The target is the bacterial small ribosomal subunit protein bS20: MPNIQSAKKRMRQNEKRRVHNKSIKSAVKTHVKNFLSLVEKGEAEQAKKELPVVTSQLDKAWQKGLYHKNYVARKKSSLHKKLNNMAAAE

Our starting binder is an antibody Fv: VH: EVQLVQSGAEVKKPGSSVKVSCKASGGTDDYPAVSWVRQAPGQGLEWMGAIDTDDGDTNYAQKFQGRVTITADESTSTAYMELSSLRSEDTAVYYCAREPEDRDDPMYWGQGTLVTVSS VL: NFMLTQPHSVSESPGKTVTISCTRSSGSIGKNSVQWYQQRPGSAPTTVIYEDNKRPSGVPDRFSGSIDSSSNSASLTISGLKTEDEADYYCQSLGSDGANMIFGGGTKLTVL

Structure prediction before any mutation:
């Protein structure tokens, strides 16, 4: 029954990968939400510190093959725009 | 799995405005951006602008700046594009397109909305 | 922003191979991913290549995409041409601002 055992191993590996990938995406979404909250509250210094963390998480998720390259580029552009708009308003 | 359904064809007079809708159904909420692209008869694809549906950030092509307004209503999964001060050269098919977030998903396109501007 | 230049038209016989080029005017073609869309008459565009060289589910493996840094271009290659491949083809990349969809001018493929 080696084909049955191989199929069971492959199913377990696929589930572990799916859960791990969902965890990575959830972490990215959490960091984005935190940054946007800082922007909304006017916490410019904290937002400035958080942006590199968010972009690093986006890049890591992209390197793992979870996101389109253009999605990451578009998101980074939007987040930098938000930070720059805070600086201009002071 | 995501389907984008656009509002029906419109015939408009010069100087008026048109508002085209684009409703997403049957999919996930993983589409952070909606773009609007038009195609005049016999011509290529022309990007008009986009909205980031997570935070409402908009970007418009310079050609349309001041005439186009793109909005989204997340409660109805619907994006809107309004083009004002219509001219005959605005006669085109208007498409919405939702960019995927996940690497394995394709971009989804609406069916297109023909807008005819004639006197 | 930059321009993406495609030939206006290409033609080839059934069973042969065609390559459609997409040349970027400034900045590196590799900076942002390149998509390729097929548009048949009267229809909305559909994706045949995304992220330079990936095929969506349902797109035959005779469609392939590539990047050439030396000519600063992307290419769509269709082997084993079929009459159903007759369509307009557009390349597209994300603009320098991270927001614009920059389209090539489109290429009409005729299968003779």
């Amino acid at each position: 029954m080696p084909n049955i055992q191989s199929a069971k191993k492959r199913m377990r590996q696929n589930e572990k990968r799916r859960v791990h990938n969902k965890s990575i995406k959830s972490a990215v979404k959490t960091h984005v939400k935190n940054f946007l909250s800082l922007v909304e509250k006017g916490e410019a210094e904290q937002a400035k510190k958080e942006l590199p963390v968010v972009t690093s998480q986006l890049d890591k998720a992209w390197q793992k093959g979870l996101y389109h390259k253009n999605y990451v580029a578009r998101k980074k552009s939007s987040l930098h725009k938000k930070l720059n708009n805070m600086a201009a308003a002071e | 799995e995501v389907q984008l359904v656009q509002s029906g064809a419109e015939v408009k007079k010069p100087g008026s405005s048109v508002k085209v809708s684009c409703k997403a159904s049957g999919g996930t909420d993983d589409y952070p951006a909606v773009s609007w692209v038009r195609q005049a008869p016999g011509q290529g694809l022309e990007w008009m602008g986009a909205i980031d549906t997570d935070d409402g950030d908009t970007n418009y092509a310079q050609k349309f700046q001041g005439r186009v307004t793109i909005t989204a209503d997340e409660s109805t999964s619907t994006a809107y594009m309004e083009l004002s001060s219509l001219r005959s050269e605005d006669t085109a098919v208007y498409y919405c397109a939702r960019e995927p977030e996940d690497r394995d998903d394709p971009m989804y396109w609406g069916q297109g909305t023909l807008v005819t501007v004639s006197s | 922003n930059f321009m993406l230049t495609q030939p206006h038209s290409v033609s080839e016989s059934p069973g042969k191979t065609v390559t459609i080029s997409c040349t970027r005017s400034s900045g590196s073609i590799g900076k942002n991913s390149v998509q390729w869309y097929q548009q048949r008459p009267g229809s909305a565009p559909t994706t045949v290549i995304y992220e330079d060289n990936k095929r969506p589910s349902g797109v035959p493996d005779r469609f392939s995409g590539s990047i050439d840094s030396s000519s600063n271009s992307a290419s769509l290659t269709i082997s084993g041409l079929k009459t159903e491949d007759e369509a307009d083809y557009y390349c597209q990349s994300l603009g320098s601002d991270g927001a614009n969809m920059i389209f090539g001018g489109g290429t009409k493929l005729t299968v003779l």

Every structure and binding effect here is inferred by computation; none has been observed. H: and L: mark heavy and light chain residues, target residues have no prefix, and numbering is sequential along each chain.

The site is strongly basic. A loop from G65 to H68 leads into a helix carrying K69, R74, K75, K81 and K82, with K25 and K29 nearby. The heavy chain meets many of these charges with acidic side chains, while the light chain lies along H68, K69, N70, A73 and S77. Each step is compared with the reference, the best design so far.

We begin with H:D104N and L:A99Y, which are computed to be neutral. Neither residue at H:104 holds a steady contact. The tyrosine packs against R74, replacing the alanine's backbone hydrogen bond. H:D52 gains a salt bridge to R74 while H:N59 lets go of K81, so gains and losses may cancel.

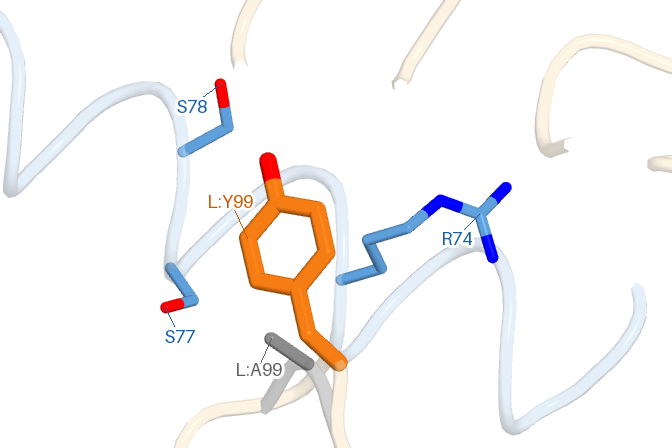
L:A99Y is shown with the old side chain gray, the new one orange, and target residues R74, S77 and S78 blue. Only one of the repeated predictions is pictured each time, with dashes for its possible hydrogen bonds; only those that persist from model to model count as bonds in the text.

Next, L:S33D with L:D97S also comes out neutral. The aspartate still rests on K69 but lacks the serine's hydrogen bonds to N70, a loss perhaps offset by new heavy chain salt bridges. L:97 bonds to S77 through its backbone, which serine does too.

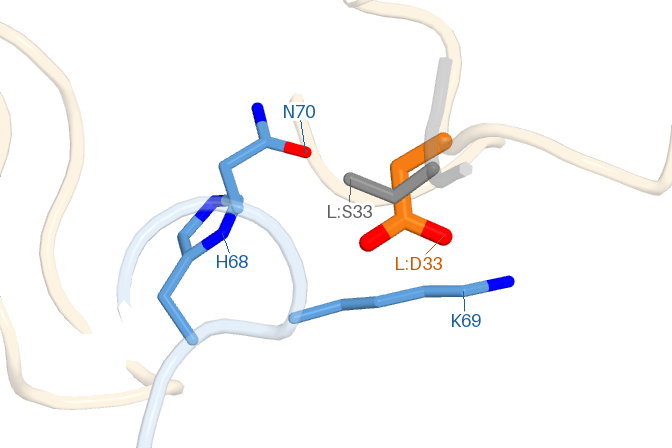
L:S33D is shown with H68, K69 and N70.

H:P100D with L:A99E is computed to be strongly unfavorable. The proline lay against H68 and the alanine bonded to R74, but the variant cannot be placed reliably, so its contacts are unknown. Extra negative charge, it seems, does not automatically suit a basic target.

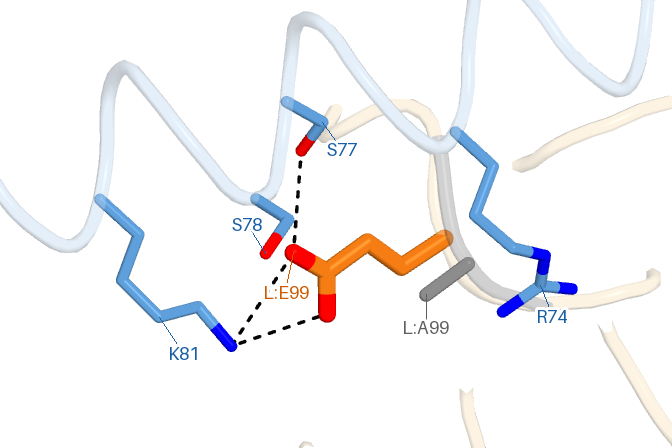
L:A99E appears with R74, S77, S78 and K81.

For H:D55Y with L:G30E, the computed effect is unfavorable. In the reference, the aspartate hydrogen-bonds to S78 and the glycine backbone to K69. Larger residues might crowd either spot, though we have no dependable structure to check.

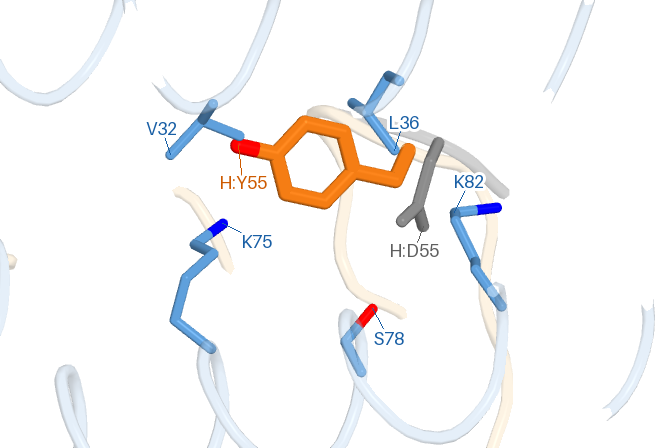
H:D55Y is drawn with L36, K75, S78 and K82.

Now L:A99Y returns with H:P32G, and the pair is computed to be neutral. The tyrosine again packs on R74, and H:N59 again loses K81. The glycine only grazes Y71, where proline packed, suggesting that this packing is dispensable here.

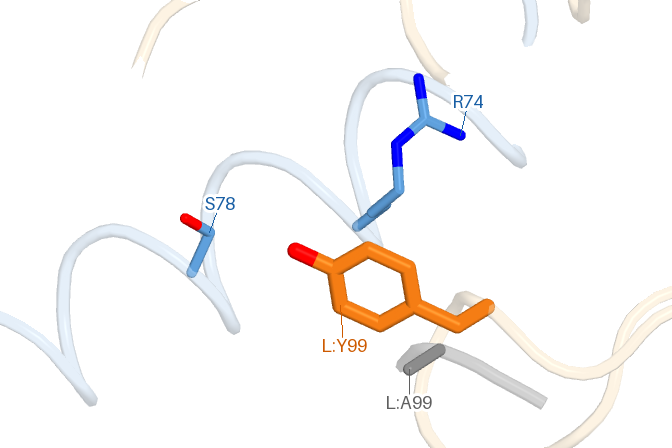
L:A99Y is shown with R74 and S78.

H:P100A with L:Y50F makes no appreciable computed difference. Both original residues lean on H68. Phenylalanine keeps that contact and alanine nearly loses it, so neither the tyrosine hydroxyl nor the proline ring looks essential.

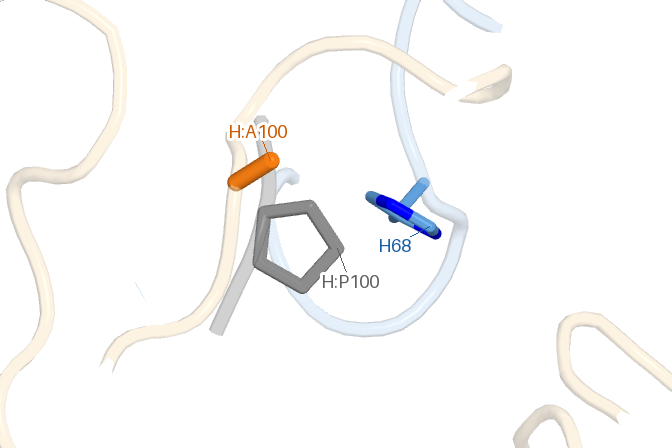
H:P100A appears beside the target's H68.

The pairing of H:D55S and L:E51R is computed to be strongly unfavorable. The aspartate met S78 and K82; the glutamate packed on H68 and accepted a hydrogen bond from the K69 backbone. No trustworthy complex emerges, but arginine cannot accept that bond and would bring positive charge toward a lysine.

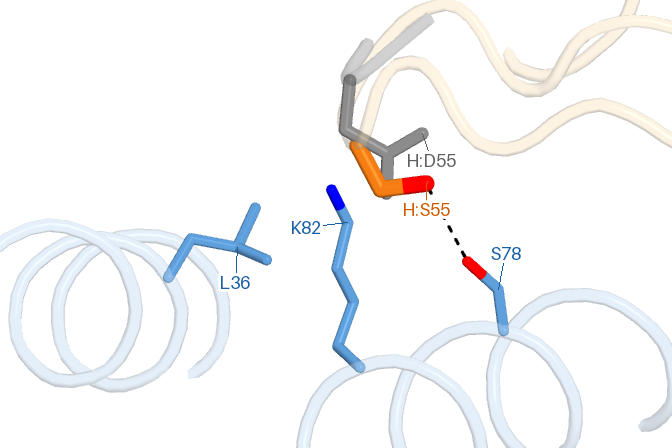
H:D55S is drawn with L36, S78 and K82.

H:D102S with L:Y50R is computed to be neutral. The salt bridge from H:102 to K25 becomes a hydrogen bond, and its backbone bond to H68 disappears. L:50 and H:P100 also stop packing on H68. The contacts do not explain why these losses are tolerated.

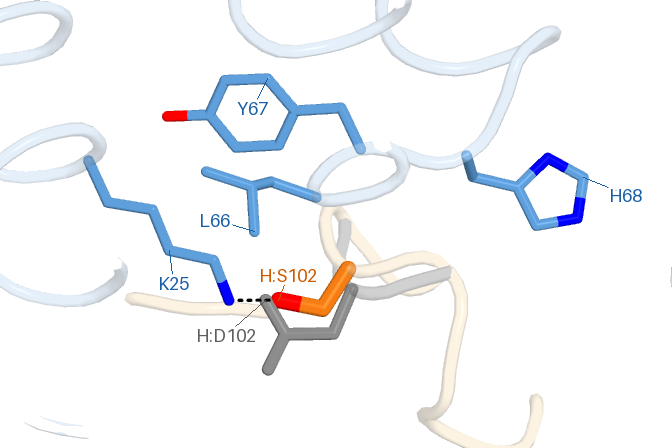
H:D102S is shown with K25, L66, Y67 and H68.

Combine H:D102L with L:E51R, and the computed result is unfavorable. The new arrangement is uncertain. Leucine cannot offer K25 a polar partner as aspartate and serine do, but the charge reversal near K69 could equally be responsible.

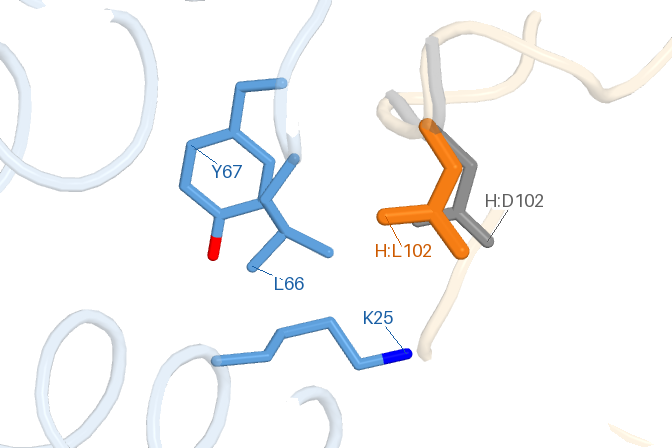
H:D102L appears with K25, L66 and Y67.

L:N32Q with L:E51H is computed to be unfavorable, with no reliable placement. The asparagine only brushed K69, N70 and A73, whereas the glutamate held H68 and K69. Every replacement of L:E51 has now accompanied a setback, which suggests it matters, although it never changes alone.

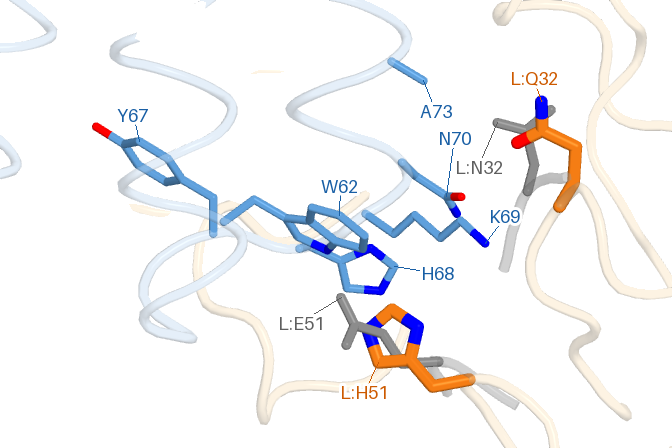
L:E51H and L:N32Q are drawn with H68, K69, N70 and A73.

Take H:P100H with H:R103Y: this is computed to be unfavorable. The arginine lay along G65 and Y67, pairing its backbone with that of L66, and the proline met H68. Two aromatic rings may fit poorly against this loop, but their positions remain unresolved.

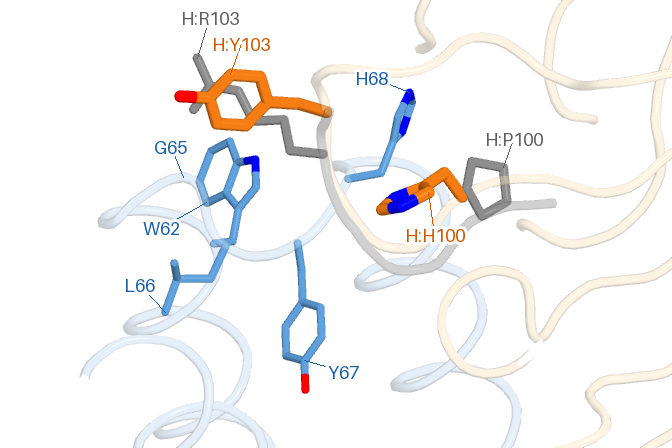
H:R103Y and H:P100H are shown with G65, L66, Y67 and H68.

H:D57R with H:D102E has a strongly unfavorable computed effect. H:D57 bonded to S78 and formed a salt bridge with K81. Since H:E102 keeps the charge that paired with K25, repulsion of the arginine by K81 is the likelier cause, though no firm structure confirms it.

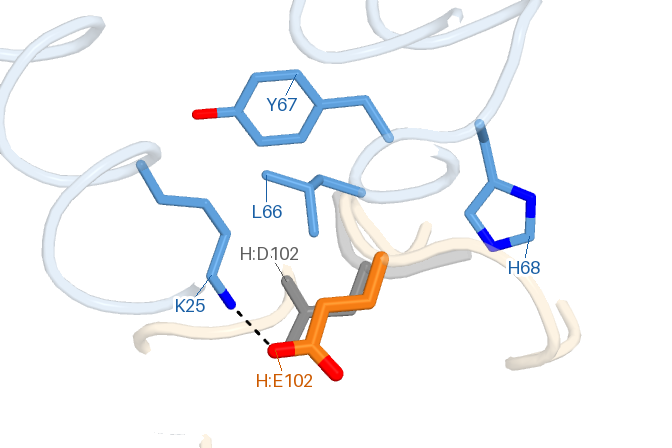
H:D102E appears with K25, L66, Y67 and H68.

H:D104E with L:G98A is computed to be favorable, and both changes enter the reference. H:104 still has no lasting contact. The glycine only skimmed A73, R74 and S77, whereas alanine packs on A73. A methyl group meeting a small nonpolar patch is a plausible explanation, although this step does not isolate it.

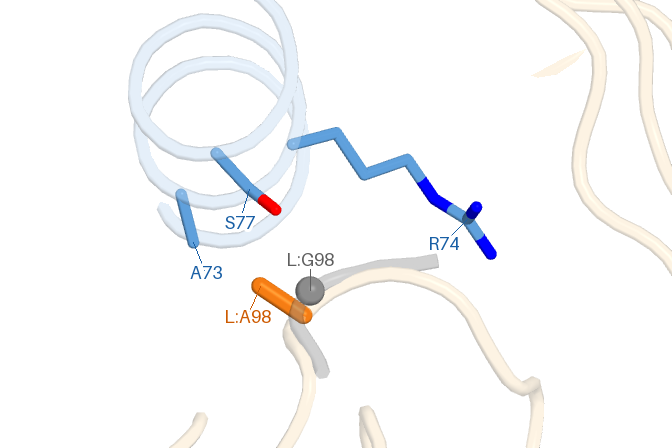
L:G98A is drawn with A73, R74 and S77.

From this reference, H:P32G with H:D102G is computed to be unfavorable. The proline's packing on Y71 goes, as do the aspartate's bonds to K25 and H68. The binder shifts, picking up V32 and L36 while H:D54 loses K75. Because H:P32G was tolerated earlier, suspicion falls on H:G102, or on the flexibility of both glycines together.

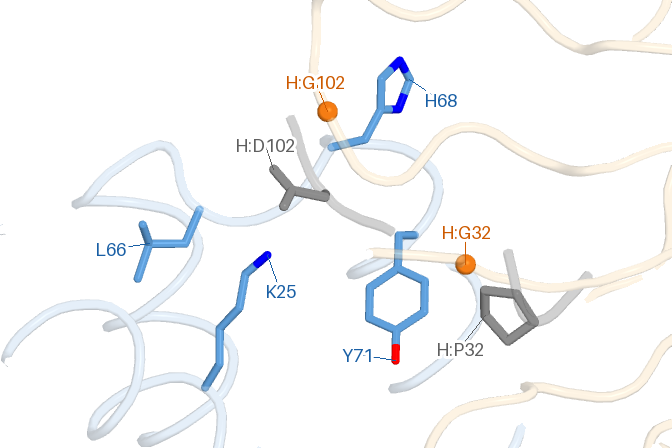
H:D102G and H:P32G are shown with K25, L66, H68 and Y71.

For L:N32F with L:A99L, the computed effect is strongly favorable, and this becomes the reference. Both old residues made only glancing contact. Now phenylalanine packs on A73, and leucine on S77 and S78. Covering these small residues with nonpolar bulk probably improves the fit along the helix, though we cannot divide the credit. The heavy chain adjusts too: H:D57 switches its salt bridge from K81 to K82, H:D55 leaves S78 and K82, and H:R103 reaches H68.

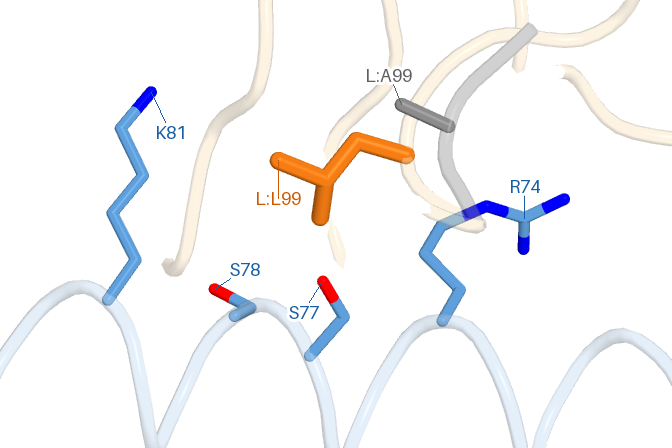
L:A99L appears with R74, S77, S78 and K81.

L:L94S with L:A98R is computed to be strongly unfavorable. Leucine packed on N70 and alanine on A73. Without a credible model of the variant, we can only infer that serine is too small, or that arginine is too large and too positive beside R74.

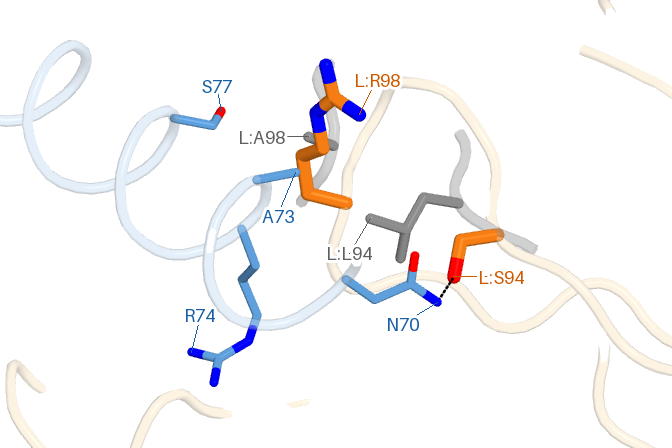
L:A98R and L:L94S are drawn with N70, A73, R74 and S77.

H:D57Y with H:D105S is computed to be neutral, so the reference stands. Tyrosine exchanges polar bonds to S78 and K82 for packing across S78, K81 and K82, while H:105 loses its backbone bond to H68. A ring lying along lysine side chains can apparently stand in for the acid.

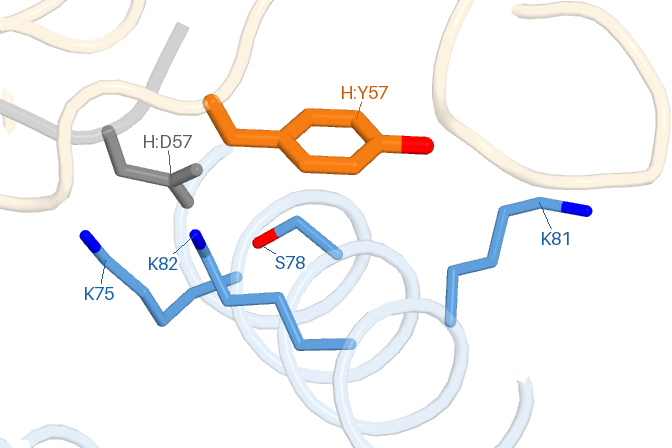
H:D57Y is shown with K75, S78, K81 and K82.

H:P32F with H:D55A is computed to be favorable, and both are kept. In this reference H:P32 has no stable contact, and phenylalanine adds none. H:D55 had come to pack on L36 and pair with K75, which alanine scarcely reaches. The benefit may be indirect: H:Y31 and H:D52 gain contacts with R74, and H:D54 pairs with K29, although H:D57 loses its salt bridge to K82 and H:R103 its bond to H68.

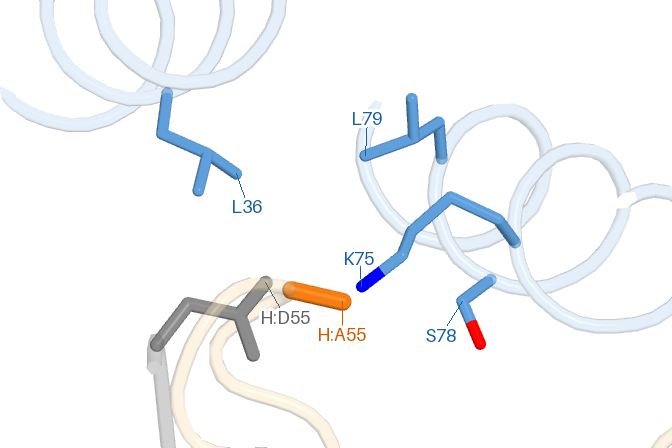
H:D55A appears with L36, K75, S78 and L79, with the old binder laid onto the new pose.

That gives us the best design overall: VH: EVQLVQSGAEVKKPGSSVKVSCKASGGTDDYFAVSWVRQAPGQGLEWMGAIDTDAGDTNYAQKFQGRVTITADESTSTAYMELSSLRSEDTAVYYCAREPEDREDPMYWGQGTLVTVSS VL: NFMLTQPHSVSESPGKTVTISCTRSSGSIGKFSVQWYQQRPGSAPTTVIYEDNKRPSGVPDRFSGSIDSSSNSASLTISGLKTEDEADYYCQSLGSDALNMIFGGGTKLTVL

It carries H:P32F, H:D55A, H:D104E, L:N32F, L:G98A and L:A99L. Together they are computed to be strongly favorable relative to the start, and the interface is predicted with confidence.

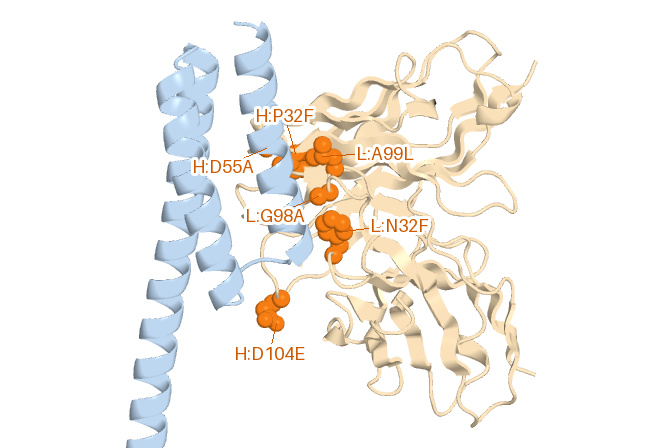
The whole final complex has the target pale blue, the binder pale orange, and side chains that differ from the start as orange spheres.

So what does this target want? The predictions favor acids facing its basic residues: H:D52 and H:E99 at R74, H:D52 also at K75, H:D54 and H:E101 at K29, H:D102 at K25, and H:D57 at K81. Serine is tolerated at H:102 and tyrosine at H:57, each keeping some contact, and H:55 can be a simple alanine. From G65 to N70, the modelled interface rests on hydrogen bonds and packing from H:R103, L:E51 and L:S33.

Along the helix, the predictions favor nonpolar side chains sized to the surface: phenylalanine at L:32 and alanine at L:98 against A73, leucine at L:99 against S77, and leucine at L:94 against N70. With the caution that every change came paired, they argue against replacing L:E51, putting arginine at H:57 or L:98, leaving H:102 without a polar side chain, or adding acids merely because the target is basic.